Scientist: The target is bacterial large ribosomal subunit protein uL23.

Target sequence: MKDPRTIILKPVISEKAMMLKEKNNQVTFWVAPDANKIEIKKAVETLFDVKVEKVQTIRVKGKPKRMGRFEGRRPLRKKAIVRLAPGHNIEIFEAV

Starting minibinder: HERERRLRRYTRILRRLIEILERYIRRLEENRGDGEKASKLTIIIEDTIDMIIDVIAMIRALQ

Structure prediction before any mutation:
Amino acid sequence: MKDPRTIILKPVISEKAMMLKEKNNQVTFWVAPDANKIEIKKAVETLFDVKVEKVQTIRVKGKPKRMGRFEGRRPLRKKAIVRLAPGHNIEIFEAV
Amino acid sequence: HERERRLRRYTRILRRLIEILERYIRRLEENRGDGEKASKLTIIIEDTIDMIIDVIAMIRALQ
Repeated sequence: MKDPRTIILKPVISEKAMMLKEKNNQVTFWVAPDANKIEIKKAVETLFDVKVEKVQTIRVKGKPKRMGRFEGRRPLRKKAIVRLAPGHNIEIFEAV
Repeated sequence: HERERRLRRYTRILRRLIEILERYIRRLEENRGDGEKASKLTIIIEDTIDMIIDVIAMIRALQ
């Protein structure tokens, strides 16, 4: 298994992410674009010592025409919405 | 009214994140001899800082 830090890149905090945490005990991360749900689940469990119940992924387009003479306005980004098992928490998301 | 409520909420979140950061920095200092624990604590500290930056940006967007 790859280093979990190469899979879990950074937490996401936004109005939507805060609502998901509050309603469903789901935490949101930016993840490696090529990471699959199994890799994401293992990485979160390893990094934060929690049990993960479910992972959903969302591919997010890069901003169009940011720059670049050519139009490759990728890379795509990926978010993971991770539901924690009952009784499990990641403390930094408890601030929400 | 709505803007003020959001500002209070984000400020509260920011305050809590700073408290969490302080606790994890203290834990890191206590565990610097344990490489595996120190590595995980560093990740949490970095993530907490990233969340603080994002909350500050959200506060600035209300201004």

Every structure and binding outcome here is a computed prediction, not a measurement.

The first candidate combines Tyr24Phe, Arg27Gly and Asp50Lys. On binder helix 1, Tyr24 hydrogen-bonds to target Glu91 and Arg27 forms a salt bridge with it; on helix 2, Asp50 rests against target Lys10. Is this variant worth pursuing for binding?

Colleague: No, it is predicted to bind far worse, so the starting design remains the incumbent. No reliable bound arrangement emerges. Removing polar partners of Glu91 and placing a positive charge beside Lys10 could both hurt, but their effects can't be separated.

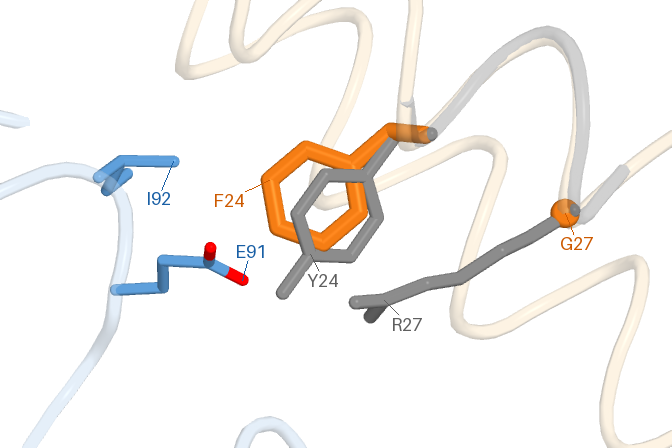
Tyr24Phe and Arg27Gly overlaid on the incumbent's pose near target Glu91 and Ile92, with old side chains gray, new ones orange and target residues blue. Throughout, dashed lines are the polar contacts of just the one model drawn; the text follows the consensus of the predictions, so the two can differ.

Scientist: Leu17, on binder helix 1, sits against target Ala95. If we make Leu17Phe, do we lose affinity?

Colleague: Yes, predicted affinity falls. Phenylalanine still meets Ala95, but binder Arg9, Ile13 and Ile20 lose their packing against target Met18, Ala95 and Glu91, respectively. The larger ring probably nudges the helix out of place.

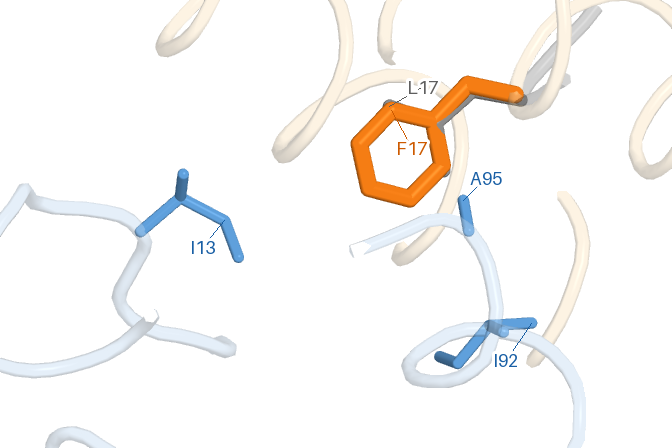
Leu17Phe beside target Ile13, Ile92 and Ala95.

Scientist: Binder Tyr24 lies against target Glu91 as well as hydrogen-bonding to it. If Tyr24Glu were the only difference from the incumbent, would binding remain the same?

Colleague: No, it would be expected to decrease sharply, and the binder can't be placed with confidence. Glutamate likely replaces a hydrogen-bond donor with a charge that repels Glu91.

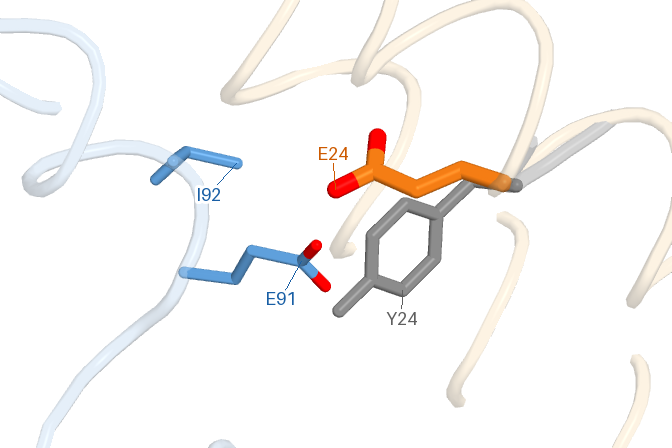
Tyr24Glu overlaid on the incumbent's pose near target Glu91 and Ile92.

Scientist: Binder Ile13, in helix 1, touches target Ala95 and Val96. Judge the Ile13Val variant: does binding drop?

Colleague: No, predicted binding holds about steady, and the incumbent stays. Valine keeps Ala95 but loses Val96, while binder Tyr10 gains contact with target Met18. A slightly smaller hydrophobic side chain seems tolerable here.

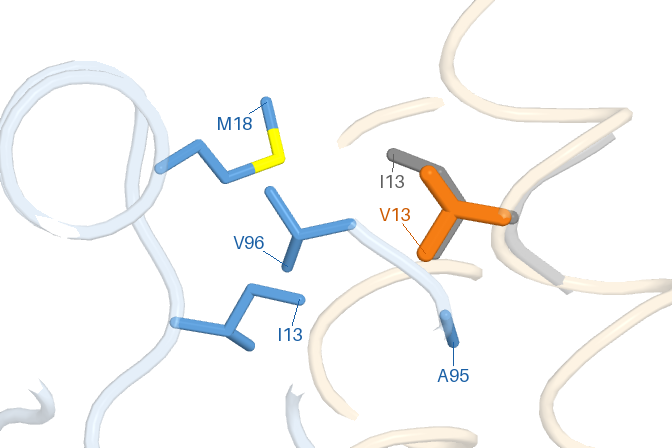
Binder Ile13Val among target Ile13, Met18, Ala95 and Val96.

Scientist: Next come Arg16Glu, Ile20Tyr and Glu46Pro. Binder Arg16 hydrogen-bonds to the backbone of target Ala95, binder Ile20 contacts target Glu91 and Ile92, and Glu46 on helix 2 has no lasting target contact. Is this candidate worth pursuing?

Colleague: No, modelled binding is far worse, with no convincing complex. Glutamate can't donate arginine's hydrogen bond, tyrosine may crowd the interface, and proline can break a helix. Any of these could contribute.

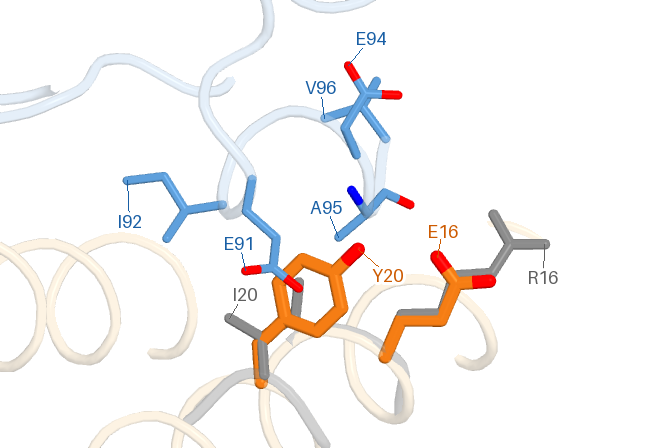
Ile20Tyr and Arg16Glu overlaid on the incumbent's pose near target Glu91, Ile92 and Ala95.

Scientist: Binder Tyr10 and Tyr24 hydrogen-bond to target Glu15 and Glu91, respectively, and between them Leu17 meets target Ala95. If we make Tyr10Asn, Leu17Trp and Tyr24Lys, do we lose affinity?

Colleague: Yes, computed affinity falls steeply, and the binder's position becomes uncertain. Given the phenylalanine result, tryptophan may be too bulky at position 17, though both hydrogen-bonding tyrosines are lost as well.

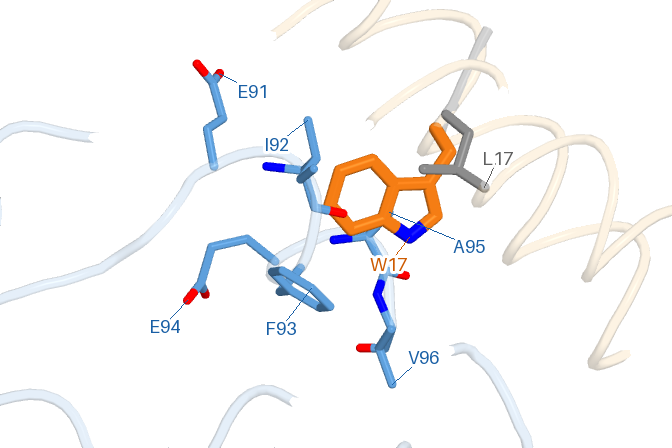
Leu17Trp overlaid on the incumbent's pose beside target Glu91 through Val96.

Scientist: Binder Ile13 contacts target Ala95 and Val96. On helix 2, Asp47 lies against target Pro11, and Thr48 grazes target Ile92. If Ile13Trp, Asp47Ile and Thr48Trp were the only differences, would binding remain the same?

Colleague: No, it is predicted to decrease greatly. Trp13 reaches target Ile13, Ser14, Met18 and Val96, Ile47 keeps Pro11, and Trp48 settles against Ile92. However, binder Arg9, Ile20 and Asp50 lose their packing against target Met18, Ile92 and Lys10, respectively. The big rings may make their contacts at the expense of the surrounding fit.

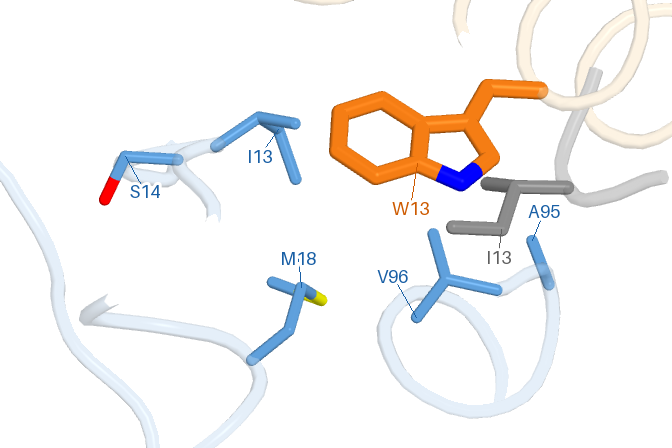
Binder Ile13Trp among target Ile13, Ser14, Met18, Ala95 and Val96.

Scientist: Along binder helix 2, Glu46 has no steady partner, Asp47 meets target Pro11, and Asp54 meets target Ile13. Judge Glu46Leu, Asp47Gly and Asp54Pro together: does binding drop?

Colleague: Yes, it drops heavily in the prediction, leaving no trustworthy placement. Glycine makes a helix more flexible and proline interrupts its backbone hydrogen bonds, so a destabilized helix 2 is a plausible cause.

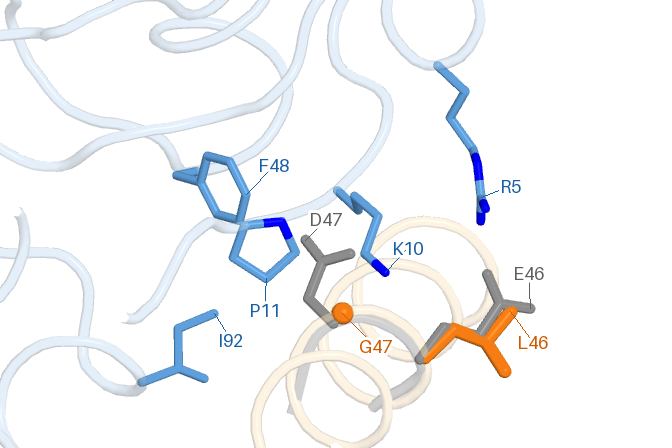
Asp47Gly and Glu46Leu overlaid on the incumbent's pose near target Arg5, Lys10 and Pro11.

Scientist: On binder helix 1, Arg6 brushes target Glu15, Glu22 has no persistent target contact, and Tyr24 hydrogen-bonds to target Glu91. Is a candidate with Arg6Lys, Glu22Lys and Tyr24Asn worth pursuing?

Colleague: No, it is predicted to bind far worse. Without a dependable complex, there are no new contacts to explain why. Shortening residue 24 or reversing the charge at binder position 22 might matter, but neither is isolated.

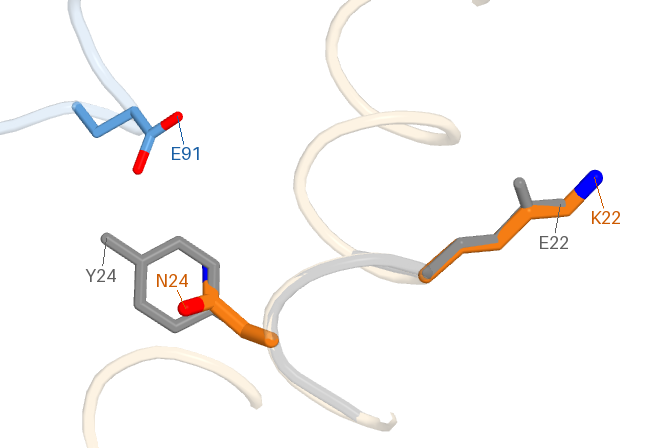
Binder Tyr24Asn and Glu22Lys overlaid on the incumbent's pose, with target Glu91.

Scientist: Binder Asp54 rests against target Ile13. If we make Asp54Leu, do we lose affinity?

Colleague: Yes, predicted affinity falls. Leucine still touches that isoleucine, but binder Asp50 loses contact with target Lys10. Although a hydrophobic neighbor would seem to suit leucine, the negative charge may help hold this stretch near Lys10.

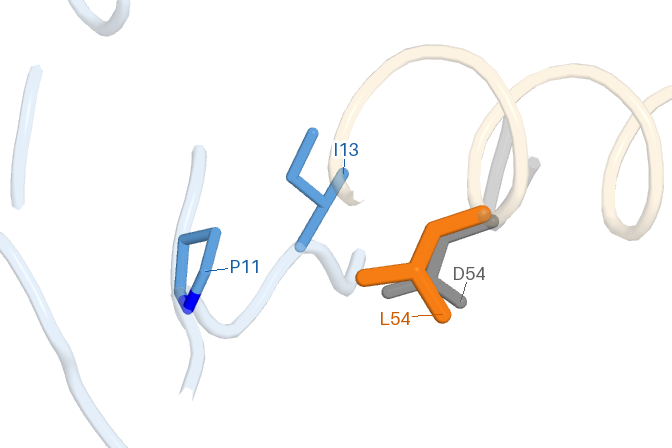
Asp54Leu beside target Pro11 and Ile13.

Scientist: Arg23, on binder helix 1, forms a salt bridge with target Glu91. With Arg23Lys as the only difference, would binding remain the same?

Colleague: Yes, it is expected to stay about the same, so the incumbent keeps arginine. Lysine preserves the salt bridge, suggesting that positive charge matters more here than the side chain's shape.

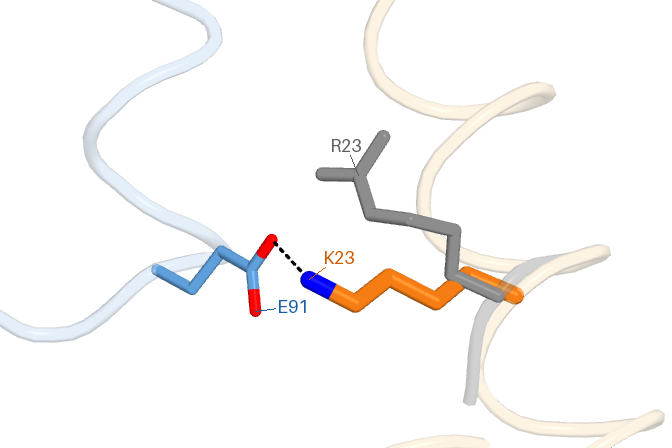
Arg23Lys beside target Glu91.

Scientist: Binder His1, in the terminal loop, and Ser39, on helix 2, lack steady target contacts, while Tyr24 leans on and hydrogen-bonds to target Glu91. Judge His1Gly, Tyr24Asn and Ser39His: does binding drop?

Colleague: No, predicted binding climbs, and this candidate becomes the incumbent. Asn24 keeps the hydrogen bond, Gly1 and His39 make no steady contact, and binder Tyr10 gains target Met18. These contacts don't clearly explain the gain. Asparagine can evidently serve at position 24, so its earlier poor showing probably depends on the accompanying substitutions.

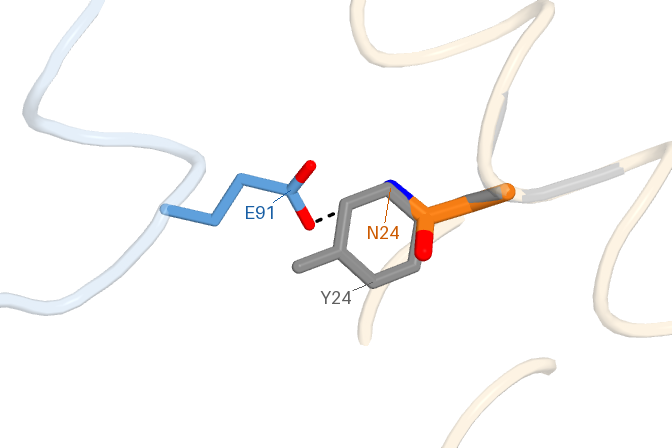
Tyr24Asn beside target Glu91.

Scientist: In this incumbent, Arg6 forms a salt bridge with target Glu15, Glu19 on helix 1 has no steady partner, and Val55 on helix 2 touches target Ile13. Is adding Arg6Lys, Glu19Ala and Val55Leu worthwhile for binding?

Colleague: Yes, the candidate is predicted to bind better, and all three carry forward. Lys6 only skims Glu15, Ala19 makes no steady contact, and Leu55 stays against target Ile13. Leucine may fill that hydrophobic spot better, and both it and alanine favor helices, but no single substitution can take the credit.

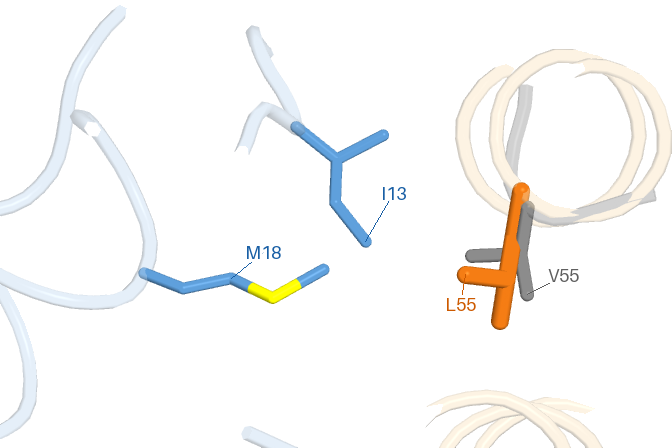
Val55Leu beside target Ile13 and Met18.

Scientist: On binder helix 2, Ile44 now grazes target Glu91 and Ile92, Asp54 forms a salt bridge with target Lys10, and Leu55 meets target Ile13. If we make Ile44Leu, Asp54Glu and Leu55Val, do we lose affinity?

Colleague: Yes, modelled affinity falls sharply, and no credible complex forms. Valine at 55 is compatible with the earlier complexes, so that reversal alone seems an unlikely explanation. Altered branching at 44 or a longer acid at 54 may disturb the fit.

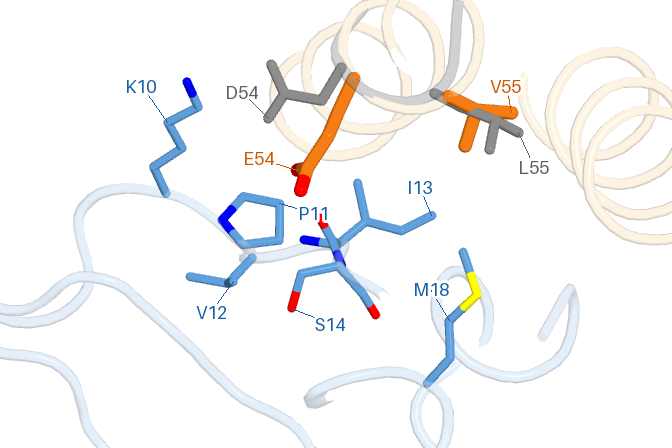
Asp54Glu and Leu55Val overlaid on the incumbent's pose near target Lys10, Ile13 and Met18.

Scientist: Arg9, on binder helix 1, forms salt bridges with target Glu15 and Glu22 and lies against target Met18. If Arg9Met were the only difference, would binding remain the same?

Colleague: No, the prediction is a large decrease. Methionine scarcely reaches target Glu22, and binder Leu55 loses target Ile13. Binder Lys6 gains a salt bridge with Glu15, apparently without compensating. This acidic patch likely needs a positive charge at position 9.

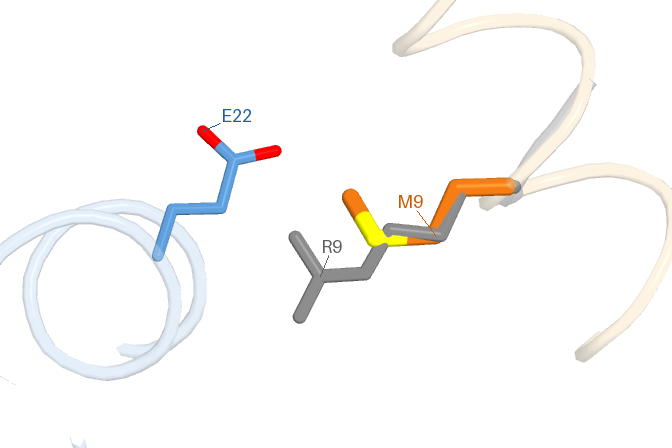
Arg9Met near target Glu22, with the incumbent overlaid on the candidate's pose.

Scientist: Binder Arg9 pairs with those glutamates, and Leu55 touches target Ile13. Lys40, on helix 2, hydrogen-bonds to the backbone of target Thr46 and forms a salt bridge with target Asp49. Judge Arg9Glu, Lys40Gly and Leu55Ala: does binding drop?

Colleague: Yes, predicted binding drops a long way, with no well-defined docking. Glu9 probably repels the acidic patch, while glycine removes lysine's polar links and alanine offers less hydrophobic surface. Their individual shares are unknown.

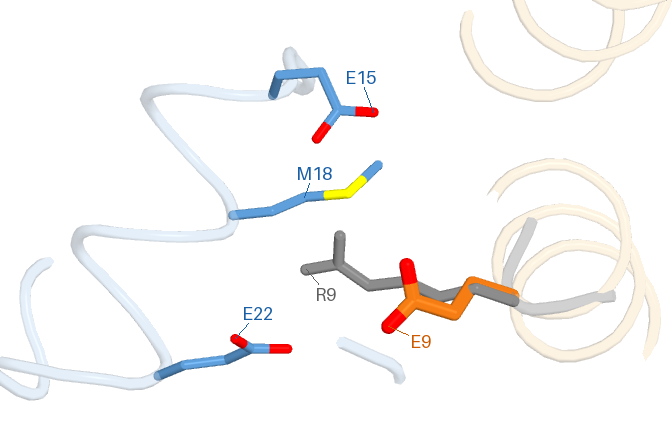
Arg9Glu overlaid on the incumbent's pose near target Glu15, Met18 and Glu22.

Scientist: Binder Asp47 rests on target Pro11 and, in this incumbent, forms a salt bridge with target Arg5. Is the Asp47Leu variant worth pursuing for binding?

Colleague: Yes, it is predicted to bind better and becomes the incumbent. Leucine gives up the salt bridge but contacts target Ile8 as well as Pro11. Binder His39 gains a hydrogen bond to target Asp3, and binder Lys40 settles against target Thr46. Meanwhile, binder Ile13, Met51 and Met58 lose contact with target Met18, Ile13 and Ser14, respectively.

Covering this nonpolar patch probably outweighs the lost charge pair. The earlier Asp47Ile comes with two tryptophans, which could mask any similar benefit.

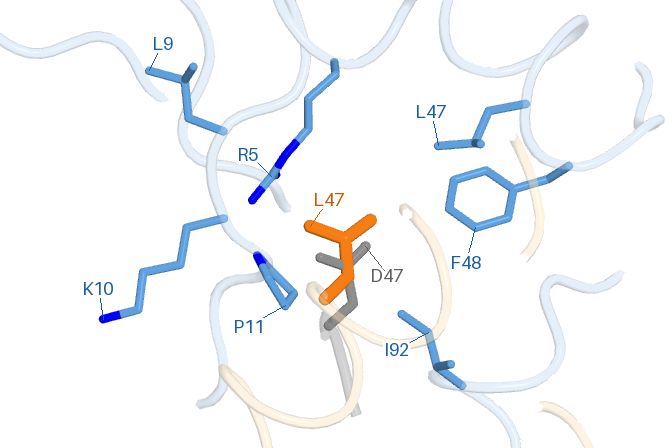
Binder Asp47Leu among target Arg5, Pro11, Leu47, Phe48 and Ile92.

Scientist: Which design is best overall?

Colleague: This incumbent, which is predicted to bind far better than the start and has a confidently modelled interface. It carries His1Gly, Arg6Lys, Glu19Ala, Tyr24Asn, Ser39His, Asp47Leu and Val55Leu.

Final sequence: GERERKLRRYTRILRRLIAILERNIRRLEENRGDGEKAHKLTIIIELTIDMIIDLIAMIRALQ

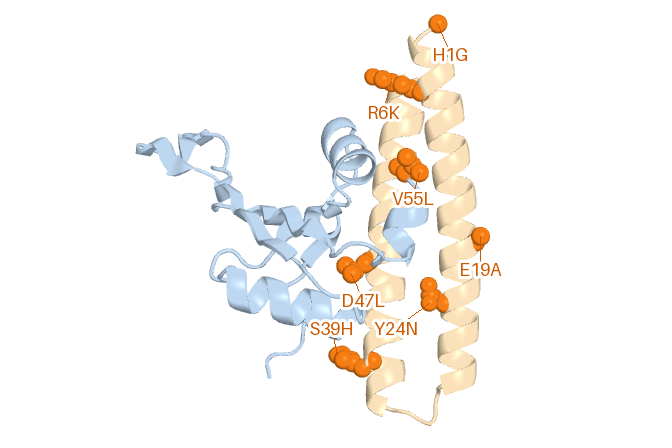
The final complex, with the target pale blue, the binder pale orange and side chains that differ from the start as orange spheres.

Scientist: What does this target want from a binder?

Colleague: On helix 1, the predictions favor positive charges and hydrogen-bond donors facing the target's acids. Binder Arg9 has the clearest support, joining Tyr10 at target Glu15 and Met18. Target Glu91 is served by arginine or lysine at binder position 23, a neutral donor at 24 and arginine at 27. Between these sites, moderately sized aliphatic residues at 13, 17 and 20 cover target Ile92, Ala95 and Val96, while binder Arg16 bonds to the target's backbone.

On helix 2, they favor leucine at 47 against target Ile8 and Pro11, within a hydrophobic face that includes binder Ile43, Ile44, Met51, Leu55 and Met58. Polar links border that face: binder His39, Lys40, Glu46 and Asp54 pair with target Asp3, Asp49, Arg5 and Lys10, respectively.

The predictions disfavor losing the charge at binder position 9, an acid at 24, an aromatic ring at 17 and leucine at 54. Tryptophans at 13 and 48, and proline or glycine within the helices, also look unfavorable, though that evidence comes only from combined substitutions.